# A nanobody against an mRNA interferase

The starting design is a 120-residue nanobody that sits across a helix and nearby loops of its target, an mRNA interferase from Gammaproteobacteria.

Target: MAYKRGGIYLANFNPSKGTEAGKIRPCVVMQSDLLNEAGHPSTTVLPLTTQLIDDAAPLRYRINSRDNLKTDSDIMLDQTRTIDNQRIKGNILTSLSNAEIIEVEMLWQTVLGFD

Starting nanobody: QVQLQESGGGLVQAGGSLRLSCAASGSTSGIKIMGWYRQAPGKQRELVAAITSRGRLYYANSVKGRFTISRDNAANTVYLQMNSLKPEDTAVYYCNVQQKKTPIYLRRYWGQGTQVTVSS

This is the structural model for those sequences.
């Protein structure tokens, strides 16, 4: 069973130390489906937060609640994480549309310095 | 401040072509992304195509192979060549620019929009 690029899943970021964000929170998978479908044992994700900040591009990308994502959220593009697959829990909550994935990519590459 | 002037919209038969252009003026240094969004009645505004200052191209799946984005860096102008138009492409098309405002943050600017109507 493969996670899908652009899919939003719950993940367990516990335990945390100091000021690290712990909690079980949604995250969006940004790892290539080539790796996901090959069963790569870890997954690169961007966590979501309900602590919204308006006009915070490129650090934040807003997605509205939909499907099983119950609360408007920001994708935190400055919080890239690679996590063990065992931390990802349950079924997909929702998926980014193709247009949303492309916007996340544009902002994320800015955060990562590719521009 | 960036001002955006769009042109090129209109009415066209299915299978036809249109070319949109958008010229950015004012304080245009630090523009990182130029692009086109569209909004059909009752729908959310969605990204159609974008081009970064380094020339990286992004296209929505629904327009790949039919639309081509390009920019003239000297003129701060972005173009959208729209070929093989379908009734589903009917929307208001908005030019969008994202400009570096601080070392970290980008600011978005929007054009007024130009209507594209594709009749069957």
């Amino acid at each position: 069973m493969a996670y899908k690029r652009g899919g939003i899943y719950l993940a367990n970021f516990n335990p945390s130390k100091g000021t690290e964000a712990g909690k079980i929170r949604p995250c969006v998978v940004m790892q290539s489906d080539l790796l996901n479908e090959a069963g790569h044992p870890s997954t690169t994700v961007l966590p979501l937060t309900t602590q919204l900040i308006d006009d915070a591009a490129p650090l934040r990308y807003r997605i509205n609640s939909r499907d099983n994502l119950k609360t408007d959220s920001d994708i935190m593009l400055d919080q890239t994480r690679t996590i063990d697959n065992q931390r990802i829990k349950g079924n997909i909550l929702t998926s980014l549309s193709n247009a949303e994935i492309i916007e996340v990519e544009m902002l994320w590459q800015t955060v990562l310095g590719f521009d | 401040q960036v001002q955006l002037q769009e042109s090129g919209g209109g009415l066209v038969q299915a299978g036809g072509s249109l070319r949109l252009s958008c010229a950015a003026s004012g304080s245009t240094s630090g523009i990182k992304i130029m692009g086109w969004y569209r909004q059909a009645p009752g729908k959310q505004r969605e990204l159609v195509a974008a081009i970064t200052s380094r020339g990286r191209l992004y296209y929505a799946n629904s327009v790949k192979g039919r639309f081509t984005i390009s920019r003239d860096n000297a003129a701060n102008t972005v173009y959208l060549q729209m070929n093989s138009l379908k009734p589903e492409d009917t929307a208001v098309y908005y030019c969008n620019v994202q400009q570096k405002k601080t070392p970290i943050y980008l600011r978005r600017y929007w054009g007024q929009g130009t209507q594209v109507t594709v009749s069957s």

Numbering is sequential along each chain, with no antibody scheme. All structures and binding effects here are computed, not measured.

The binder's Ile33, Ala50 and Tyr58 gather around target Met106, while its Tyr37 and Arg108 make polar contacts with target Glu103. Its CDR3 loop lies along target Ala56 to Leu59, and Arg54 in CDR2 reaches target Phe114 and Asp115.

## p.Thr28Ser, p.Lys100Arg and p.Lys101Ser

Do these changes undermine what the starting design does well? No, they are predicted to build on it. Binder positions 28 (CDR1), 100 and 101 (CDR3) make no lasting target contact before or after, and framework Asn61 loses a hydrogen bond to target Asn98, so the contacts leave the gain unexplained. This becomes the running best.

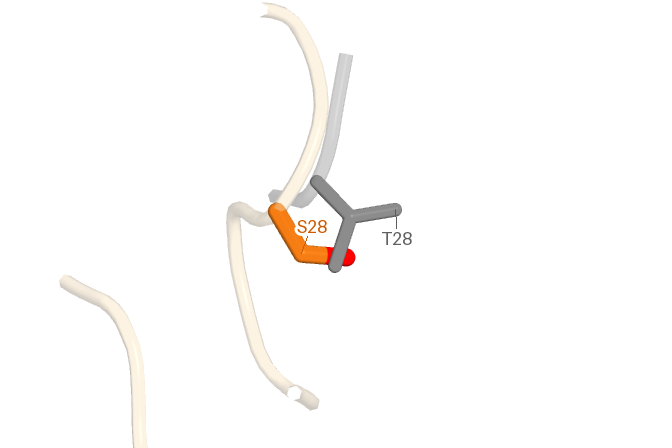
Close-up of p.Thr28Ser, with no target residue near enough to draw; in close-ups, old side chains are gray, new ones orange and target residues blue. Dashes in these pictures mark polar contacts in a single prediction; the text counts only contacts that most of the models share.

## p.Gln98Met and p.Ile104Val

Could this CDR3 pair cost the binder some grip? No, the predicted grip tightens. Gln98 only grazes target Leu107, whereas methionine settles against it, plausibly a better hydrophobic match. Val104 keeps isoleucine's contact with target Leu59, and the binder's Asn61 regains its hydrogen bond. Both changes carry forward, sharing the credit.

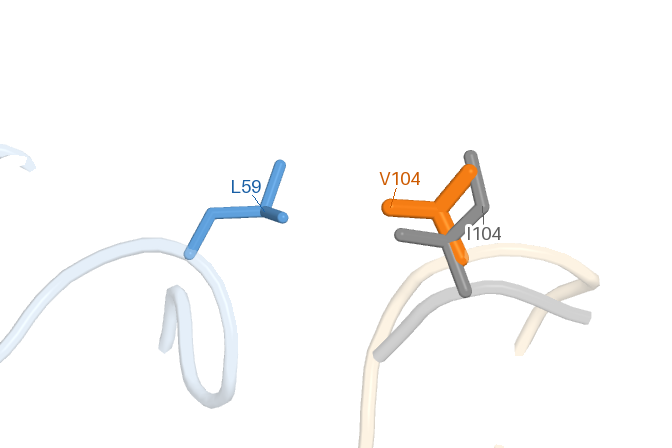
p.Ile104Val beside target Leu59.

## p.Arg56Ile, p.Tyr58Val and p.Tyr105Trp

Does this trio weaken or strengthen the grip? It greatly weakens it in the prediction, leaving no reliable placement. In the running best, CDR2's Arg56 touches target Gln109, Tyr58 spans target Ile102, Glu105, Met106 and Gln109, and CDR3's Tyr105 covers target Ala56 and Leu59. Valine may be too short or tryptophan too bulky. None is kept.

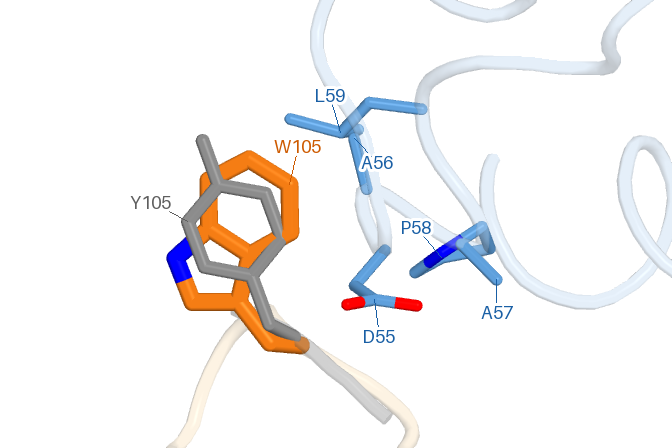
p.Tyr105Trp beside target Asp55 to Leu59.

## p.Lys32Asn and p.Gln99Tyr

Is this design a stronger or weaker binder than the running best? Neither, it is predicted to be about on par. In CDR1, Lys32 merely brushes target Asp115, while asparagine hydrogen-bonds to it and to target Thr110. Position 99 in CDR3 makes no lasting contact either way. The binder's Leu47 and Arg56 lose contacts, perhaps offsetting the new bonds. The running best stands.

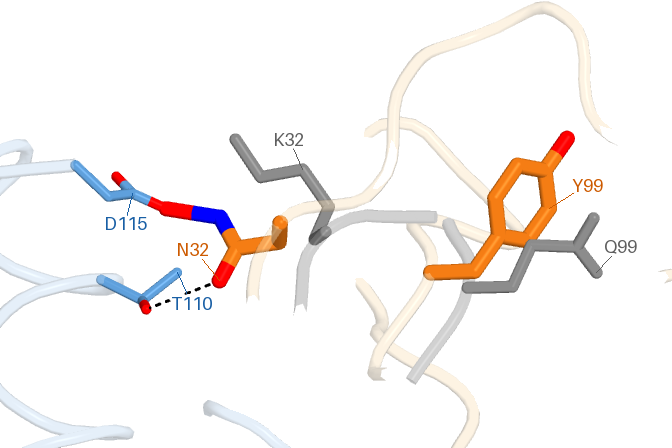
p.Lys32Asn and p.Gln99Tyr with target Thr110 and Asp115.

## p.Tyr58Lys and p.Tyr59Leu

What's the verdict on this CDR2 pair? Neutral, with predicted binding essentially unchanged. Lys58 gives up tyrosine's contact with target Gln109, but still lies along target Ile102 and Met106 and forms a salt bridge with target Glu105. Its long, charge-tipped chain seems a fair substitute for the ring. Either residue at binder position 59 only skims target Ile102. Neither change is adopted.

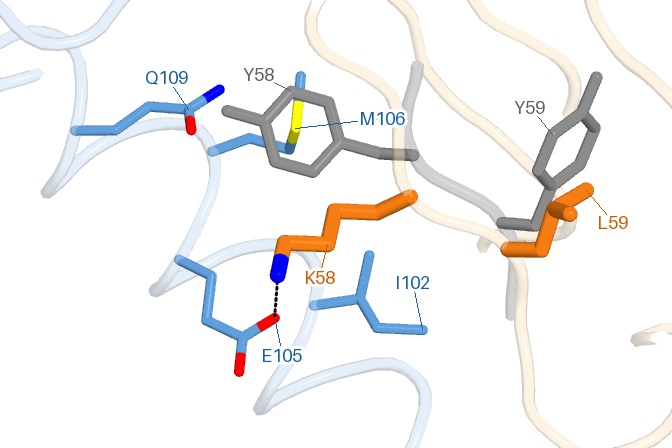
p.Tyr58Lys and p.Tyr59Leu with target Ile102, Glu105, Met106 and Gln109.

## p.Lys32Asn, p.Arg56Lys, p.Leu57Glu and p.Gln99Tyr

Does this set undermine the running best? No, it is predicted to improve on it. Asn32 again bonds to target Asp115. Lys56 drops arginine's contact with target Gln109, and binder positions 57 and 99 remain unengaged. Meanwhile, the binder's Arg54 gains a hold on target Phe114, and its Ala50 on target Met106. Since the changes at 32 and 99 were neutral by themselves, the added CDR2 pair appears to tip the balance, perhaps indirectly. All four carry forward.

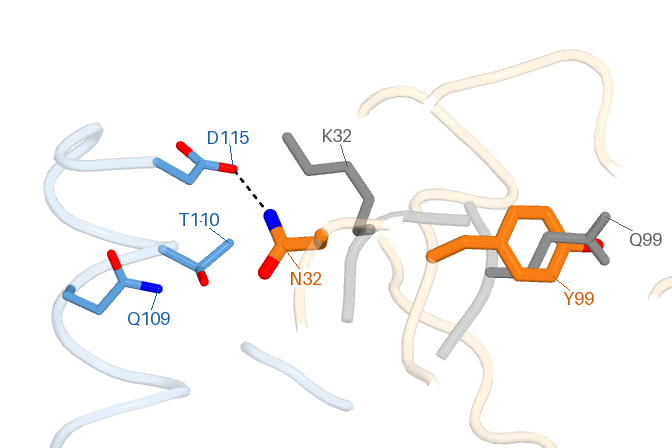
p.Lys32Asn and p.Gln99Tyr with target Gln109, Thr110 and Asp115.

## p.Asn32Lys, p.Tyr99Gln and p.Arg100Lys

Could these reversions cost some grip? Yes, the modelled grip loosens. In the running best, Arg100 now forms a salt bridge with target Asp115, alongside Asn32's hydrogen bond. The two lysines keep neither interaction, which probably explains the decline, while position 99 stays out of contact. The reversions are dropped.

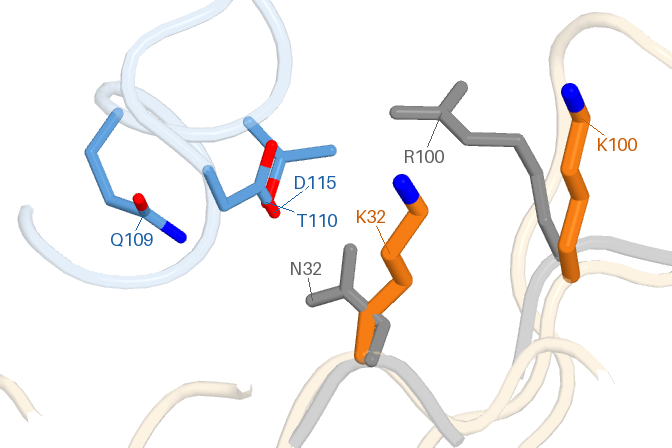
p.Asn32Lys and p.Arg100Lys with target Gln109, Thr110 and Asp115.

## p.Gly30Ser and p.Met34Ala

Does this CDR1 pair weaken or strengthen the grip? It strengthens it, by prediction. Neither position has a lasting target contact before or after, so the effect may come through loop shape. Elsewhere, the binder's Leu47 gains contact with target Ala99 and its Thr52 with target Gln109, although Arg54 loses a hydrogen bond to target Asp115's backbone. This becomes the running best.

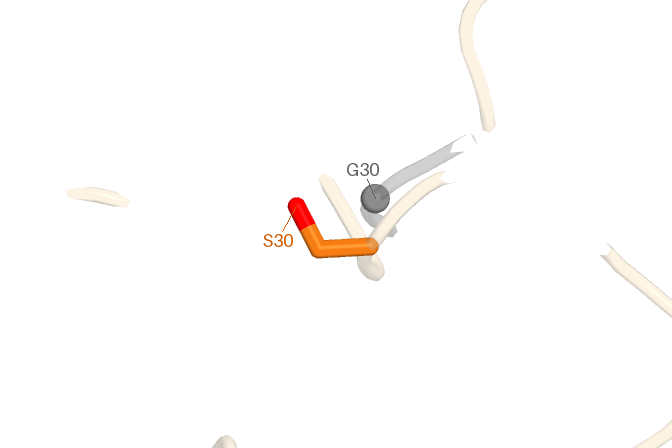
p.Gly30Ser, with no target residue near enough to draw.

## p.Ile33Val and p.Thr52Ser

Is this design stronger or weaker than the running best? Weaker, in the model. Each change removes a methyl group. Val33 in CDR1 still meets target Met106, but Ser52 in CDR2 hardly reaches target Gln109, where threonine rested. The fit is probably less snug, and neither change is kept.

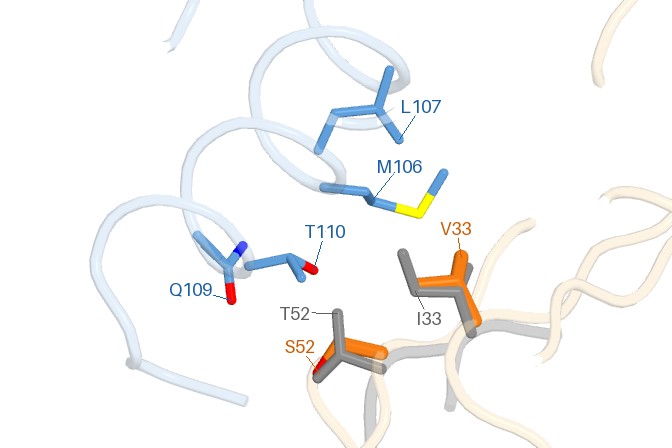
p.Ile33Val and p.Thr52Ser with target Met106, Leu107, Gln109 and Thr110.

## p.Ser30Gly, p.Arg100Lys, p.Ser101Lys and p.Val104Ile

What's the verdict on these reversions? Unfavorable, with much weaker predicted binding. Yet Lys100 preserves the bridge to target Asp115, Ile104 still meets target Leu59, and binder positions 30 and 101 remain unengaged. Framework Tyr37 loses its packing against target Glu103, but that hardly explains so large a fall. The running best stands.

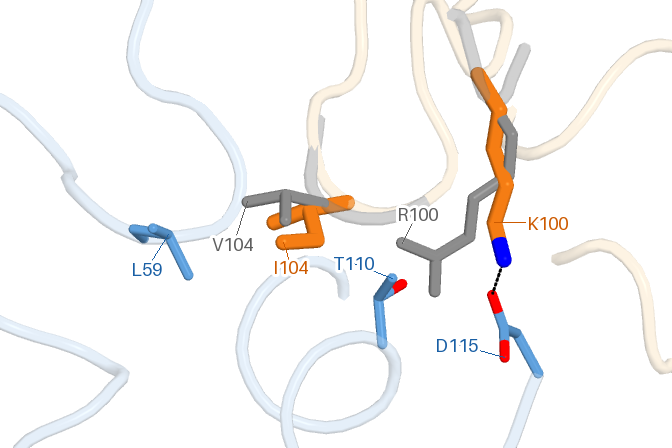
p.Val104Ile and p.Arg100Lys with target Leu59, Thr110 and Asp115.

## p.Tyr59His, p.Arg100Gln, p.Tyr105Val and p.Leu106Phe

Does this set undermine the running best? Yes, severely in the prediction, which finds no dependable binding position. The binder's Tyr59 is peripheral, but Gln100 lacks the charge to bridge to target Asp115, and Val105 offers less cover for target Ala56 and Leu59. Phenylalanine may crowd the spot where binder Leu106 fits against target Pro58 and Thr110 and pairs backbones with target Ala57. All are discarded.

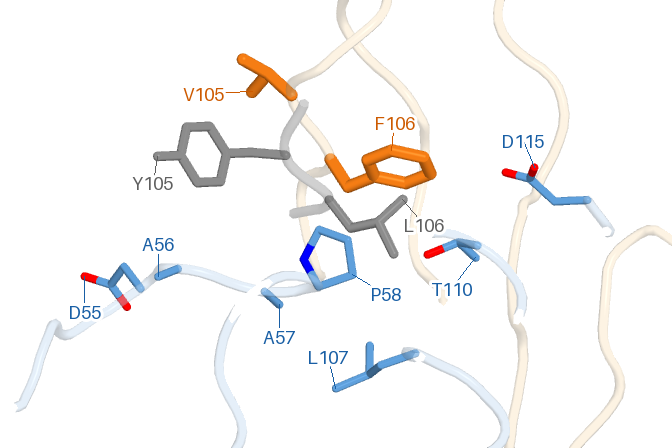
p.Leu106Phe and p.Tyr105Val laid onto the earlier design's pose, near target Asp55 to Pro58, Leu107 and Thr110.

## p.Ser53Arg, p.Tyr58Arg, p.Val104Leu and p.Arg108Asn

Could these changes cost some grip? Yes, it is expected to loosen. Arg58 gains a salt bridge to target Glu105 but leaves target Met106, and CDR3's Asn108 loses arginine's bridge to target Glu103. Those losses may outweigh the gain. Arg53 in CDR2 only grazes target Asp115, as serine did, and Leu104 still meets target Leu59. None carries forward.

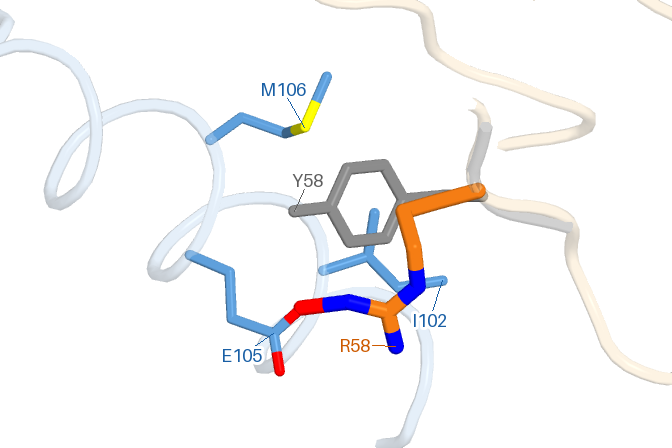
p.Tyr58Arg with target Ile102, Glu105 and Met106.

## p.Ile33Met, p.Tyr58Leu, p.Leu106Glu and p.Arg108Asn

Does this combination weaken or strengthen the grip? It sharply weakens the computed grip, and the pose becomes uncertain. The changes at binder positions 33 and 58 reshape the cover over target Met106, Glu106 brings charge to leucine's place against target Pro58, and Asn108 cannot form the bridge to target Glu103. Any could contribute, and all are dropped.

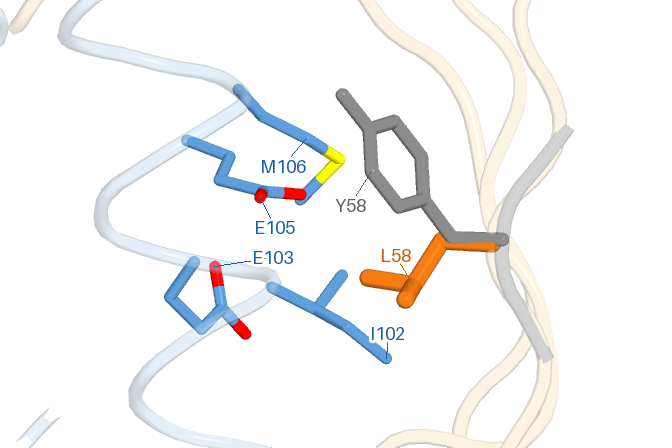
p.Tyr58Leu laid onto the earlier design's pose, with target Ile102, Glu103, Glu105 and Met106.

## p.Met98Val and p.Val104Ile

Is this design stronger or weaker than the running best? Far weaker by prediction, with no trustworthy placement. Valine may be too short to reach target Leu107 as methionine does. Isoleucine at 104 has met target Leu59 in earlier designs, though it also featured in a steep decline, so neither change is cleared. Neither is kept.

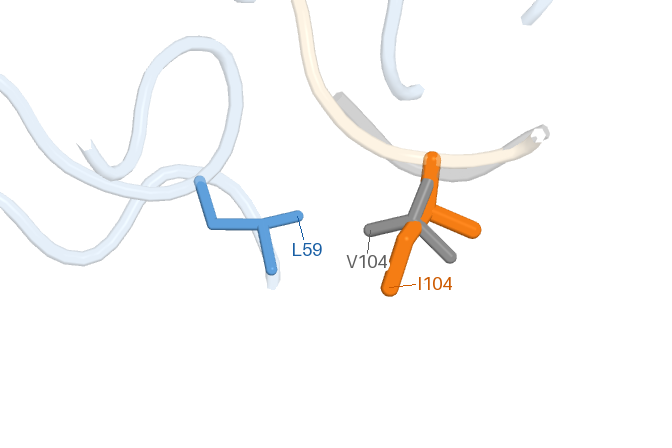
p.Val104Ile beside target Leu59.

## p.Ser30Gly, p.Lys56Arg and p.Arg100Lys

What's the verdict on this trio? Unfavorable, with weaker predicted binding. Position 30 stays unengaged, Arg56 gains only a glancing touch on target Glu105, and Lys100 retains the bridge to target Asp115. Binder Tyr37 loses its packing against target Glu103, as it did when p.Ser30Gly and p.Arg100Lys last appeared together, hinting at a shift in seating. The running best stands.

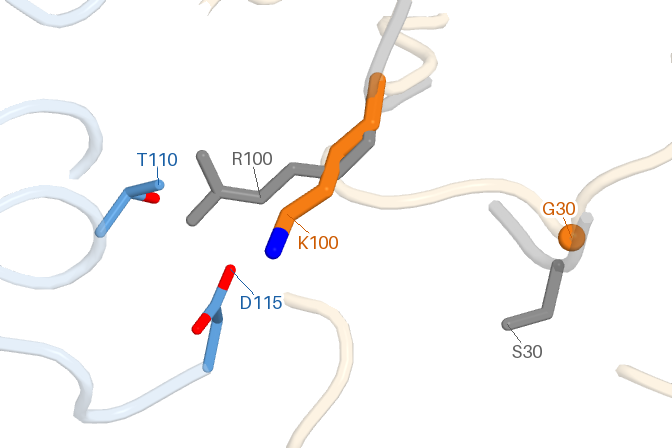
p.Arg100Lys and p.Ser30Gly with target Thr110 and Asp115.

## p.Tyr58Met and p.Arg100Gly

Does this pair undermine the running best? Yes, heavily in the model, which cannot settle on a pose. Methionine replaces the ring lying across target Ile102, Glu105 and Met106, while glycine removes the bridge to target Asp115 and may loosen CDR3. The effects cannot be separated, and both changes are dropped.

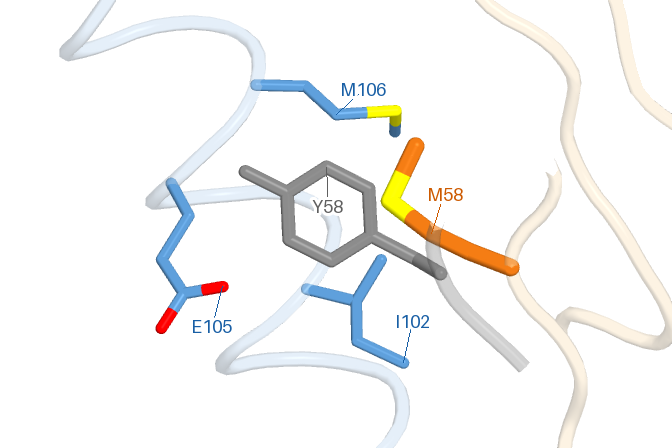
p.Tyr58Met with target Ile102, Glu105 and Met106.

## p.Ala50Leu and p.Tyr105Val

Could these changes cost some grip? Yes, much of the predicted grip goes, along with any reliable placement. Leucine may overfill the space where CDR2's Ala50 meets target Met106, and valine may leave target Ala56 and Leu59 uncovered. Neither is adopted.

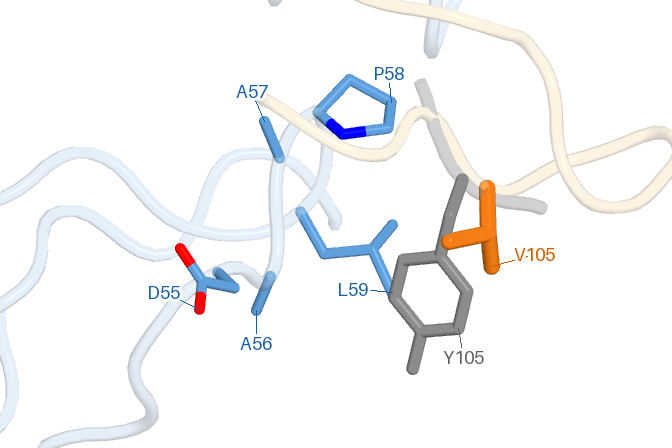
p.Tyr105Val beside target Asp55 to Leu59.

## p.Met98Val and p.Arg100Leu

Does this CDR3 pair weaken or strengthen the grip? It is predicted to weaken it greatly, leaving the pose unresolved. Valine again shortens the side chain facing target Leu107, and leucine offers no charge to target Asp115. Both are discarded.

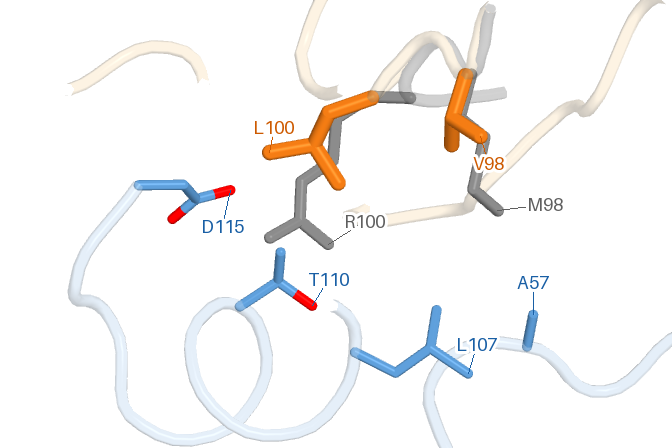
p.Arg100Leu and p.Met98Val laid onto the earlier design's pose, with target Ala57, Leu107, Thr110 and Asp115.

## What the target asks of a binder

The best design overall is the one completed by p.Gly30Ser and p.Met34Ala. It is predicted to bind far better than the start, with a confidently modelled interface.

Final nanobody: QVQLQESGGGLVQAGGSLRLSCAASGSSSSINIAGWYRQAPGKQRELVAAITSRGKEYYANSVKGRFTISRDNAANTVYLQMNSLKPEDTAVYYCNVMYRSTPVYLRRYWGQGTQVTVSS

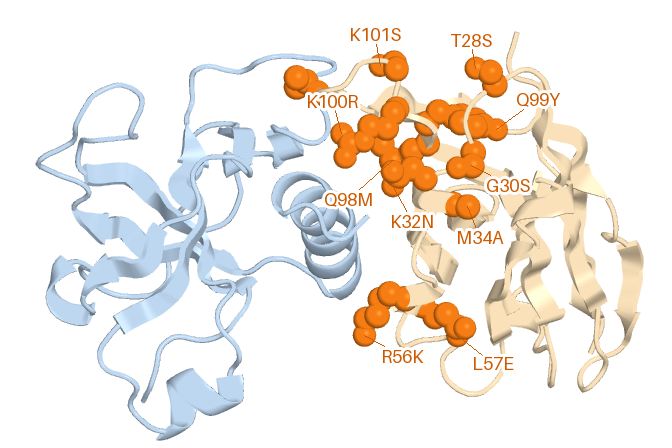
The final complex, with the target pale blue, the binder pale orange and side chains that differ from the start as orange spheres.

The predictions favor close hydrophobic cover of the target helix: binder Ile33, a small Ala50 and Tyr58 around target Met106, Leu47 against target Ala99 and Ile102, Thr52 against target Gln109, and a long Met98 against target Leu107. Lysine looks tolerable at binder position 58. Along the target's Ala56 to Leu59 loop, they favor binder Val104, an aromatic Tyr105 and Leu106 with its backbone hydrogen bond.

They also favor polar partners for the target's acids: binder Tyr37 and Arg108 for Glu103, and binder Asn32 and Arg100 for Asp115, with Arg54 holding neighboring target Phe114. Changes without direct contacts, such as those at binder positions 30 and 34, can matter too.

Designs fare worse in the predictions when they remove the positive charge at binder position 100 or 108, shorten 52, 98 or 105, enlarge 50, or replace Leu106. Even lysine at 100 appears only in weaker designs once arginine is established there. Because these changes all come in groups, each warning remains an inference.